The starting design was an antibody Fv modelled against a mycobacterial-order (Mycobacteriales) protein of the SRPBCC family, lying across its helices and loops and enclosing its C-terminal tail. All structures and outcomes described here were computed predictions, not laboratory measurements.

Target: MCAMSLGYVPVTVESTCRTSAATAMEVIAPIDLPTIFTGMGPLPAVREVRDQSGPWDTAGNTRTVVLSDGSTAREELTGYTRARHFSYELTEFTGTMRRLVAKVDGEWTFTPAGRNSLVRWTYSFFPHPGRTRLVRYIVAPLWRRYATATLARAIREAEQATV

Starting design: VH: QVQLVQSGAEVKKPGSSVKVSCKASGGTVTFSSTHWVRQAPGQGLEWMGGITTSDGITDYNQRFKGRVTITADESTSTAYMELSSLRSEDTAVYYCARRASEEGEDEDVTYWGQGTLVTVSS VL: DIVMTQTPLSLSVTPGQPASISCRSSQSVTKTSGRSYLHWYLQKPGQSPQLLIYFASRRASGVPDRFSGSGSGTDFTLKISRVEAEDVGVYYCMQALRGPRTFGQGTKLEIK

Modelled complex:
């Protein structure tokens, strides 16, 4: 019995944050995306966020993410459990992503680890038919490197957030 | 119970330097950051700078024009602030503030040292 | 530098009555995402400062729920619903969005 092939391509990165899970999530969930998504190789930065419908702590809120290459995606916050996790969905891609994926699901989890917390971020691509190998073997490895750097920036902001 | 204990009061001449220590005791604690704040007699609070413990990156108030150096030693749980080229207007109480989380809890706590009076007089 | 302006600079309150302190910044201290990097501290007589409220509205550990914070952008308020004798001291707001971090002038709260 071989393992069932997933219909999506998940990328998970994780790192330790020297704050409580609550503090890490309070800083990271509403973080200013351009400060952590600064671009890497062919992967664009976040230029700005538009049309955010409300605070980024209430499931159902939406916003438009504008990338440095001029493309956009629509983001919906799909889950929020204080000090534990939040999740989101990206749809309505323009540019190159539109041709590669139907959507992306993201999830961040915050787990107490002694006096620290473990921050885990899973970014799951949902490729169009015929695009799975390109996404899995080309896009996802590049994304993993970018996500690792992005996570480090997010954690740094949490560790510096208050006095 | 964790306490921050700062070094004792100092009297300094103008042009000299002072190095204030801030040692954590009463438990094993991993701090996320350490900041230094001063208060001249009868005056408000002024942020001097801070250090992020995980990577040692410092951020300084440029008002001090490079006279401030902040360091931390995790092996001794001690942070330091050195202020050089002292002037009479540097007379103040110097506080350290350090932030850490509690094991298994959703709480972060900011600890403050007791303050160190530095008097600069000719 | 972002200038933080507190009003009033001093207030005297009868025990059990509310108190309200305003903090206004010269530039927004709220990120695009809505998070305000605005914190409140209390320095009781003869003591070191202590954190009361962070991110404009979150109470620090051990802070009674009679303390609340609100506001966004450039205008923030600390409220004490029922002032007690132990609340005397000087209250400071501080912004942590842009370097250098800057405090307001302080608001001295006294009991009548």
């Amino acid at each position: 019995m071989c393992a069932m092939s997933l219909g999506y391509v998940p990328v998970t990165v994780e790192s330790t944050c020297r704050t409580s899970a609550a503090t890490a999530m309070e800083v990271i969930a509403p973080i200013d995306l351009p400060t952590i998504f600064t671009g890497m190789g062919p992967l664009p930065a976040v230029r700005e966020v538009r049309d955010q419908s409300g605070p980024w702590d209430t499931a159902g809120n939406t916003r438009t993410v504008v990338l440095s290459d001029g493309s956009t995606a629509r983001e919906e916050l799909t889950g929020y459990t204080r000090a534990r996790h939040f999740s989101y969905e990206l749809t309505e891609f323009t540019g190159t992503m539109r041709r590669l994926v139907a959507k992306v699901d993201g999830e961040w989890t915050f787990t107490p680890a002694g006096r620290n917390s473990l921050v885990r971020w899973t970014y799951s691509f949902f490729p169009h038919p015929g695009r799975t190998r390109l996404v899995r073997y080309i896009v996802a490895p590049l994304w993993r490197r970018y996500a690792t750097a992005t996570l480090a920036r997010a954690i740094r902001e949490a560790e510096q957030a208050t006095v | 119970q964790v306490q921050l204990v700062q070094s004792g009061a100092e009297v300094k001449k103008p042009g000299s330097s002072v190095k204030v220590s801030c040692k954590a005791s009463g438990g094993t604690v991993t701090f996320s950051s350490t900041h230094w704040v001063r208060q001249a007699p009868g005056q408000g609070l002024e942020w001097m700078g801070g250090i992020t413990t995980s990577d040692g990156i410092t951020d300084y108030n440029q008002r001090f024009k490079g006279r401030v150096t902040i360091t931390a030693d995790e092996s001794t749980s001690t942070a330091y602030m050195e202020l050089s080229s002292l002037r009479s207007e540097d007379t103040a109480v110097y506080y350290c503030a350090r932030r850490a989380s509690e094991e298994g809890e959703d709480e972060d706590v900011t600890y403050w040292g007791q303050g160190t009076l530095v008097t600069v007089s000719s | 530098d972002i200038v933080m302006t507190q009003t009033p600079l001093s207030l005297s309150v009868t025990p059990g009555q509310p108190a309200s302190i305003s903090c206004r910044s010269s530039q927004s201290v709220t990120k695009t995402s809505g998070r305000s990097y605005l914190h409140w501290y209390l320095q009781k007589p003869g003591q070191s400062p202590q954190l009361l409220i962070y991110f404009a509205s979150r109470r620090a550990s051990g802070v009674p729920d009679r303390f609340s914070g609100s506001g966004s952008g450039t205008d923030f308020t600390l409220k004490i619903s029922r002032v007690e004798a132990e609340d005397v001291g000087v209250y400071y707001c501080m912004q942590a969005l842009r370097g250098p971090r800057t405090f307001g002038q302080g608001t001295k709260l006294e009991i009548k």

Numbering is sequential along each chain. Binder residues are marked HC (heavy chain) or LC (light chain), and unmarked residues belong to the target. The HC loops contacted Arg18 to Ser20, Thr23, Arg115 and the helix bearing Arg156, while the first LC loop reached Glu26, Pro30 and Asp32. Both chains met around Thr162 and Val163.

## Variant 1: LC K31N

LC Lys31 lay against Asp32 and formed a salt bridge with Glu157. In our computational screen, K31N was predicted to strengthen binding greatly, and it became the incumbent. The asparagine stayed against Asp32 and hydrogen-bonded to the Pro30 backbone, while LC Thr32 and LC Ser33 gained bonds to Asp32 and Arg63. A short amide probably seated the loop better, outweighing the loss of the salt bridge and some HC contacts.

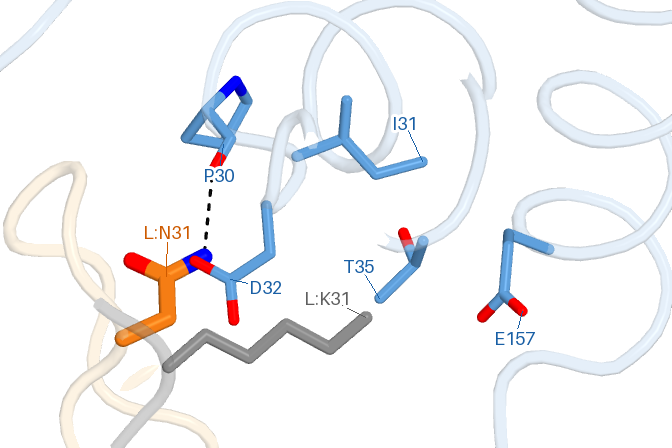
LC K31N near Pro30, Asp32 and Glu157, with the old side chain gray, the new one orange and target residues blue. Here and below, any dashes link polar atoms that lie close in one sampled model; the discussion ignores those that don't recur across predictions.

## Variant 2: HC T30N + HC T110L

HC Thr30 touched Arg18 and bonded to Arg115, and HC Thr110 rested on Val163. The pair likely left complex formation unaffected and was not retained. The asparagine lay against both arginines without that bond, and the leucine kept the Val163 contact, suggesting tolerance at both sites.

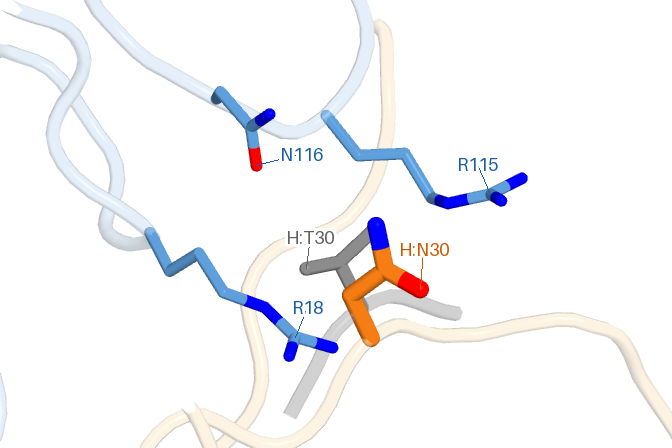
HC T30N beside Arg18 and Arg115.

## Variant 3: LC R101Q

LC Arg101 only grazed Gln160 and Thr162. When R101Q was applied, predicted binding stayed flat, and the incumbent stood. The glutamine hydrogen-bonded to Thr162, perhaps gaining little over the bonds it could make with water.

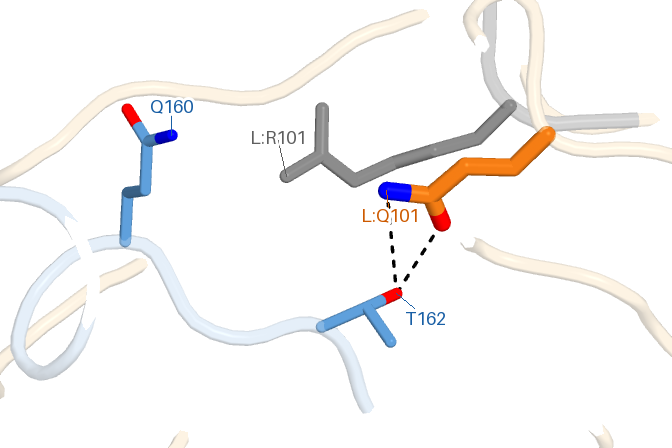
LC R101Q near Gln160 and Thr162.

## Variant 4: HC D55G + LC G34V

HC Asp55 brushed Arg156, and LC Gly34 had no stable contact. Taken together, the mutations appeared to disfavor binding in the model and were dropped. The valine reached Pro55, but the new glycine made no lasting contact and HC Ser54 lost its bond to Glu159. Either adding or removing a glycine could have disturbed a loop.

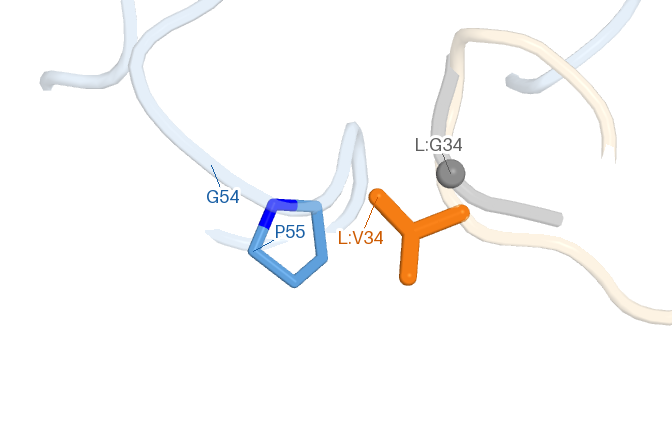
LC G34V beside Gly54 and Pro55.

## Variant 5: HC I57E + HC T110I

HC Ile57 lay along Arg156, and HC Thr110 against Val163. In our screen, the combination was predicted to leave binding unchanged and was set aside. The new isoleucine preserved the Val163 contact, as leucine had. The glutamate scarcely reached Arg156, implying that packing there contributed little.

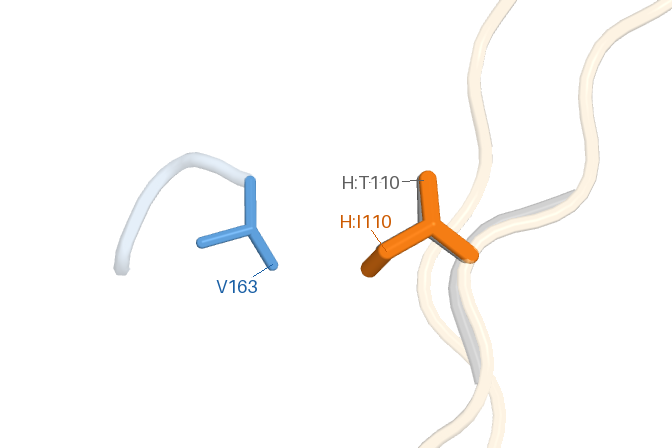
HC T110I next to Val163.

## Variant 6: HC I57D

This mutation placed a shorter acid where HC Ile57 touched Arg156. It likely had no effect on complex formation, and the incumbent remained. The aspartate formed a salt bridge with Arg156, which may only have offset the lost packing and the cost of desolvating the charges.

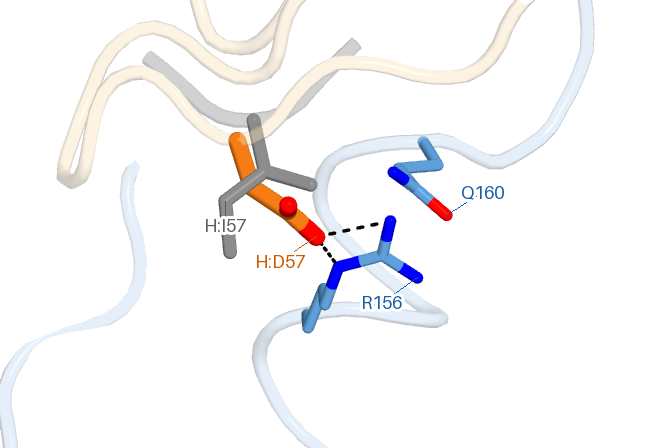
HC I57D near Arg156 and Gln160.

## Variant 7: HC D55E + HC D108E

HC Asp55 lay at the edge of Arg156, while HC Asp108 touched Thr19 and Thr23 and bonded to the side chain and backbone of Ser20. When both acids were lengthened, predicted binding went down, and the variant was discarded. HC Glu55 formed a salt bridge with Arg156 and HC Glu108 kept the aspartate's contacts, although HC Ser101 left Thr19. These contacts did not readily explain the decline.

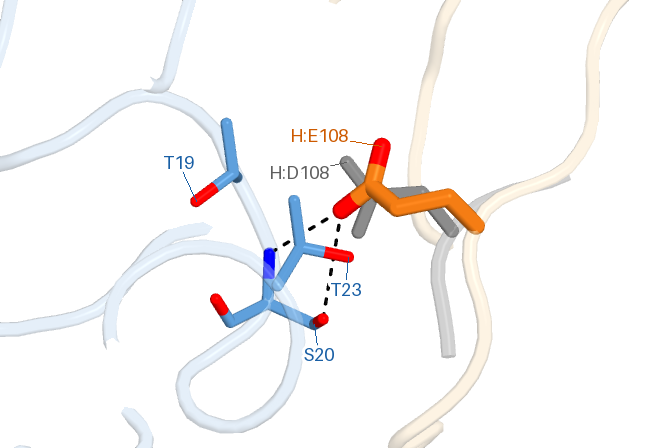
HC D108E beside Thr19, Ser20 and Thr23.

## Variant 8: HC S101Q + LC H39V

HC Ser101 touched Thr19 and bonded to the Arg115 backbone, and LC His39 lay against Thr162. As a pair, the mutations appeared binding-neutral in the model and were not kept. The glutamine bonded to the backbones of Ser20 and Gly114, while the valine still met Thr162. One polar network seemed to have replaced a comparable one.

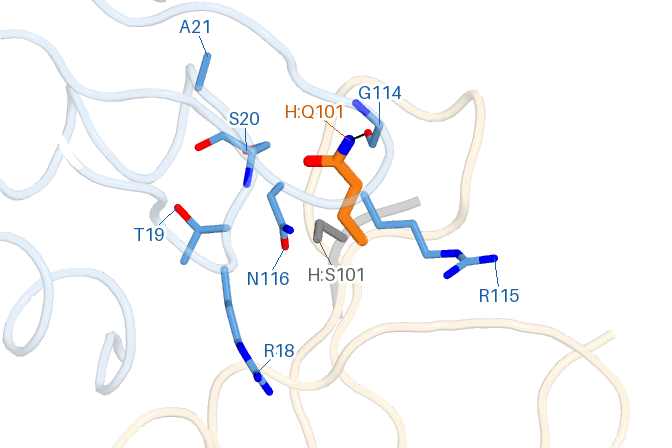
HC S101Q among Ser20, Gly114 and Arg115.

## Variant 9: HC T30H + HC D108Y

Rings replaced HC Thr30, which contacted Arg18 and Arg115, and HC Asp108, which bonded to Ser20. In our screen, this was predicted to weaken binding severely, and the incumbent stayed. The variant could not be placed reliably, so its contacts were unknown. Tyrosine may have crowded a site suited to an acid, though the histidine could also have contributed.

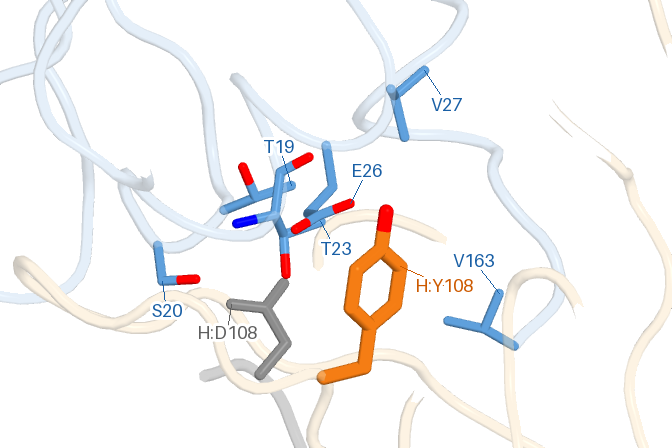
HC D108Y overlaid on the incumbent's pose, near Thr19, Ser20 and Thr23.

## Variant 10: LC T32N

LC Thr32 bonded to Asp32 through both backbone and side chain. T32N likely left complex formation unaffected and was not adopted. The asparagine kept only the backbone bond, suggesting that the hydroxyl was dispensable.

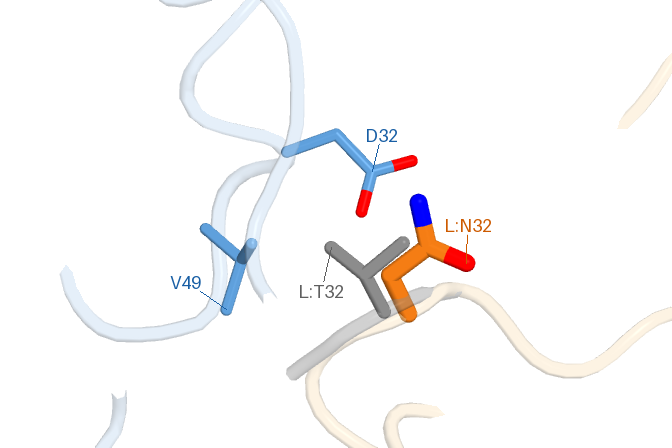
LC T32N near Asp32 and Val49.

## Variant 11: HC T53L + LC R35L

HC Thr53 grazed Arg18, while LC Arg35 bonded to the Glu26 backbone and lay on Pro30. When both leucines were introduced, predicted binding went up, giving a new incumbent. HC Leu53 remained peripheral, and LC Leu35 kept the Pro30 contact. New bonds joined the HC Phe31 backbone to Arg18 and LC Tyr37 to Glu157. Leucine plausibly suited the nonpolar proline ring, but neither mutation was tested alone.

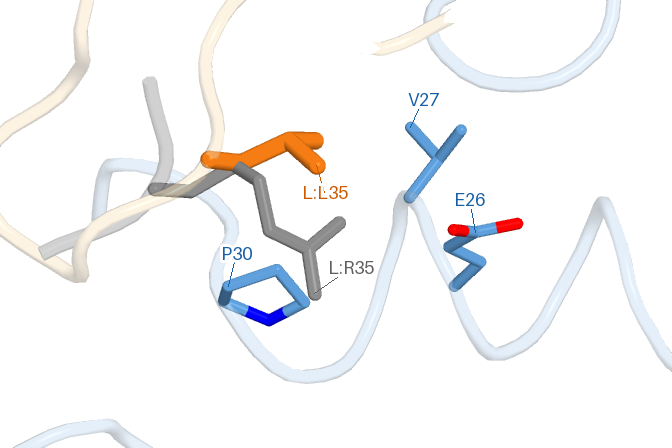
LC R35L beside Glu26, Val27 and Pro30.

## Variant 12: HC I57G + HC S101T

HC Ile57 rested on Arg156, and HC Ser101 contacted Thr19 and the Arg115 backbone. Taken together, the mutations appeared neutral for modelled binding and were left out. The glycine largely released Arg156, the threonine bonded to the Ser20 backbone, and HC Glu103 gained a salt bridge with Arg115. Both mutated positions again seemed permissive.

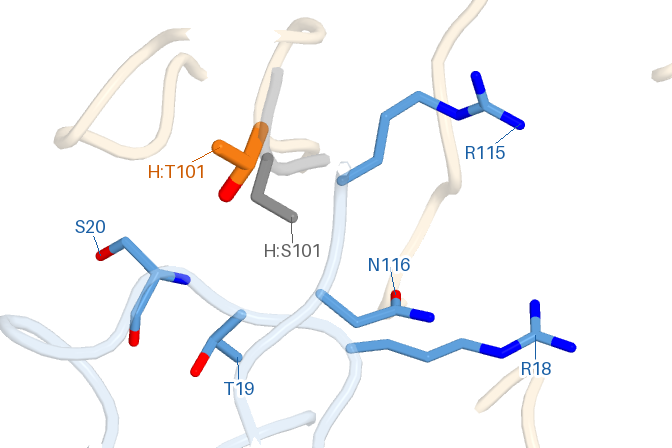
HC S101T among Thr19, Ser20 and Arg115.

## Variant 13: LC T32V + LC H39I

LC Thr32 bonded to Asp32, while LC His39 touched Thr162 and now bonded to the Ala161 backbone. In our screen, the pair was predicted to weaken binding and was rejected. Those bonds disappeared, as did the one from LC Tyr37 to Glu157, though the isoleucine still met Thr162. Valine had been tolerated at LC position 39 in an earlier background, so losing hold of Asp32 was a plausible but unproven cause.

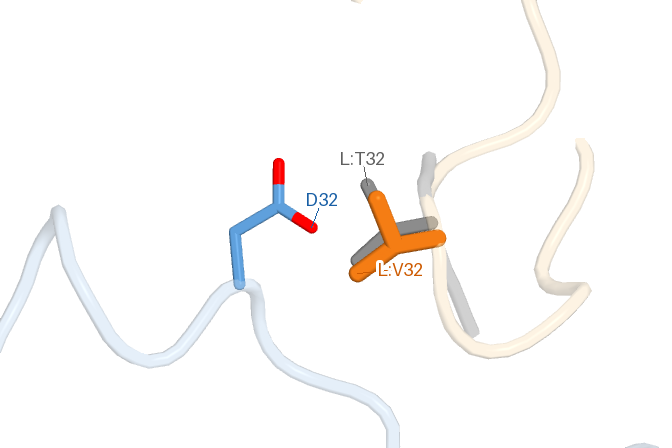
LC T32V next to Asp32.

## Variant 14: LC S33H

LC Ser33 lay on Pro30 and bonded to its backbone and to Arg63. S33H likely disfavored complex formation and was not carried forward. The histidine touched Pro30 and Val49 and bonded to Gln52 and Arg63, but lost the Pro30 backbone bond. Despite the wider contact, its bulk may have hindered close seating of the loop.

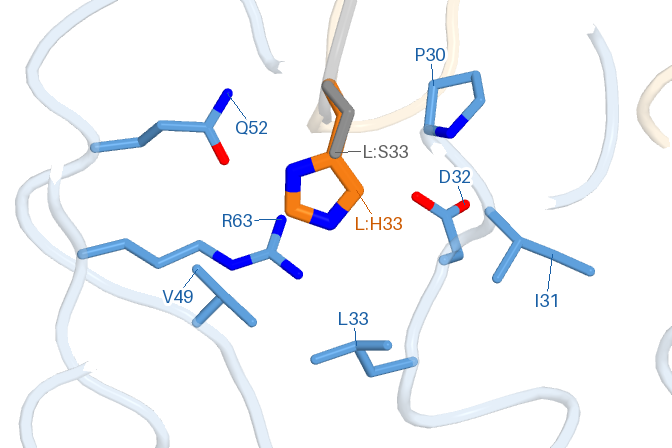
LC S33H among Pro30, Val49, Gln52 and Arg63.

## Variant 15: LC N31D + LC Y37L

LC Asn31 bonded to the Pro30 backbone beside Asp32, and LC Tyr37 bonded to Glu157. When both were mutated, predicted binding fell sharply, and the incumbent held. The aspartate brought a negative charge next to Asp32, the leucine made no stable contact, and neighboring LC hydrogen bonds were lost. Repulsion and the removal of donors probably combined, although their shares could not be separated.

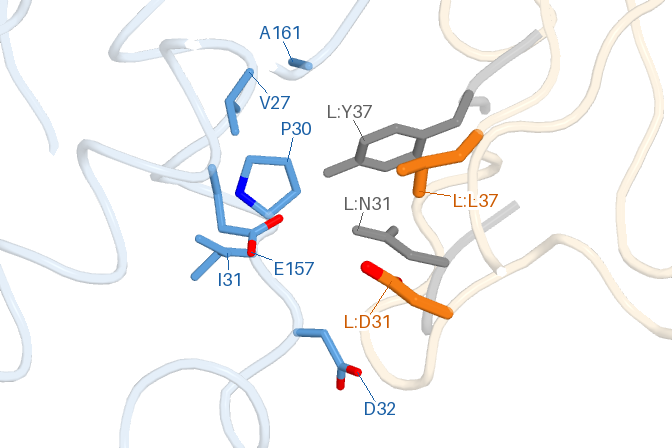
LC N31D + LC Y37L near Pro30, Asp32 and Glu157.

## Variant 16: HC D108E + LC S33G

HC Asp108 touched Thr19 and bonded to Ser20 and Thr23, and LC Ser33 bonded to Pro30 and Arg63. Taken as a pair, the mutations appeared to favor binding in the model, and the variant became the incumbent. The glutamate still bonded to Ser20 and Thr23, while the glycine made backbone-to-backbone bonds with Pro30 and Trp56. HC Arg99 also gained bonds to the Ala158 and Glu159 backbones. Glycine may have allowed a closer approach, consistent with the histidine result, but neither mutation was isolated.

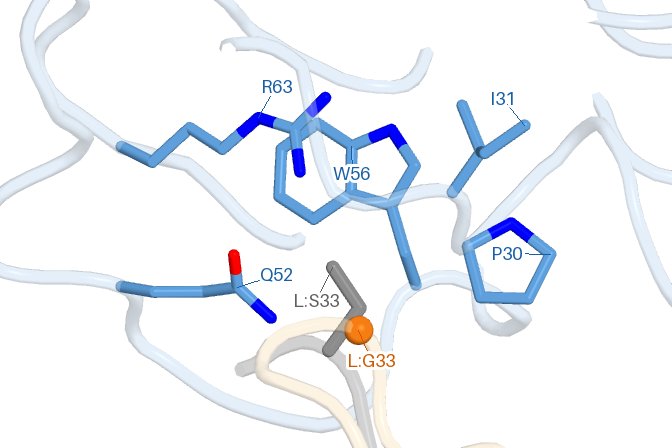
LC S33G near Pro30, Trp56 and Arg63.

## Variant 17: HC T28M

HC Thr28 bonded to Arg115 through its own backbone. In our screen, T28M was predicted to leave binding unchanged and was not retained. The methionine instead lay against Arg115, and other HC bonds were gained at Arg115 and lost at Ser20, apparently an even exchange.

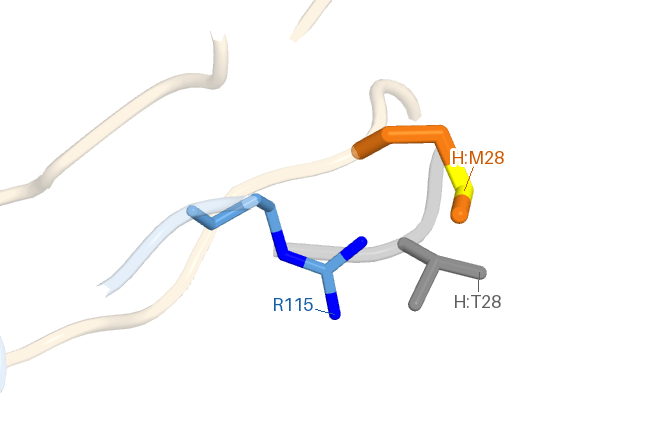
HC T28M beside Arg115.

## The final design and the target's preferences

Variant 16 was the best design overall and was predicted to bind far better than the start, with a confidently modelled interface. It carried HC T53L + HC D108E + LC K31N + LC S33G + LC R35L.

Final design: VH: QVQLVQSGAEVKKPGSSVKVSCKASGGTVTFSSTHWVRQAPGQGLEWMGGITLSDGITDYNQRFKGRVTITADESTSTAYMELSSLRSEDTAVYYCARRASEEGEDEEVTYWGQGTLVTVSS VL: DIVMTQTPLSLSVTPGQPASISCRSSQSVTNTGGLSYLHWYLQKPGQSPQLLIYFASRRASGVPDRFSGSGSGTDFTLKISRVEAEDVGVYYCMQALRGPRTFGQGTKLEIK

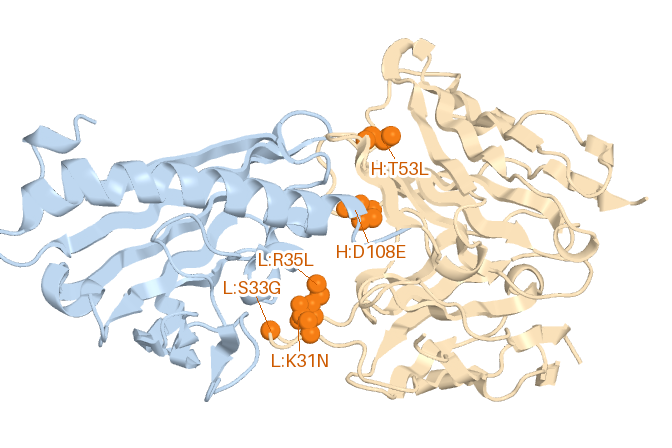
The final complex, with the target pale blue, the binder pale orange and side chains that differ from the start as orange spheres.

The predictions favored a first LC loop fitted closely to Pro30 and Asp32. The clearest preference was for a neutral amide at LC position 31. Less direct evidence supported a polar residue at LC 32, glycine at LC 33, leucine at LC 35 and a tyrosine at LC 37 to bond with Glu157. On the other chain, an acid at HC 108 engaged Ser20 and Thr23, although glutamate appeared in both a poorer and a better pair. HC Arg99, HC Thr110 and aromatic residues from both chains held the tail at Thr162 and Val163.

HC positions 28, 57, 101 and 110 and LC position 101 tolerated the substitutions tried, and new polar contacts there brought no predicted gain. The predictions argued against a charge at LC 31 and bulk at LC 33. From paired mutations only, they also favored keeping the hydrogen-bonding residues at LC 32 and LC 37 and avoiding a large aromatic side chain at HC 108.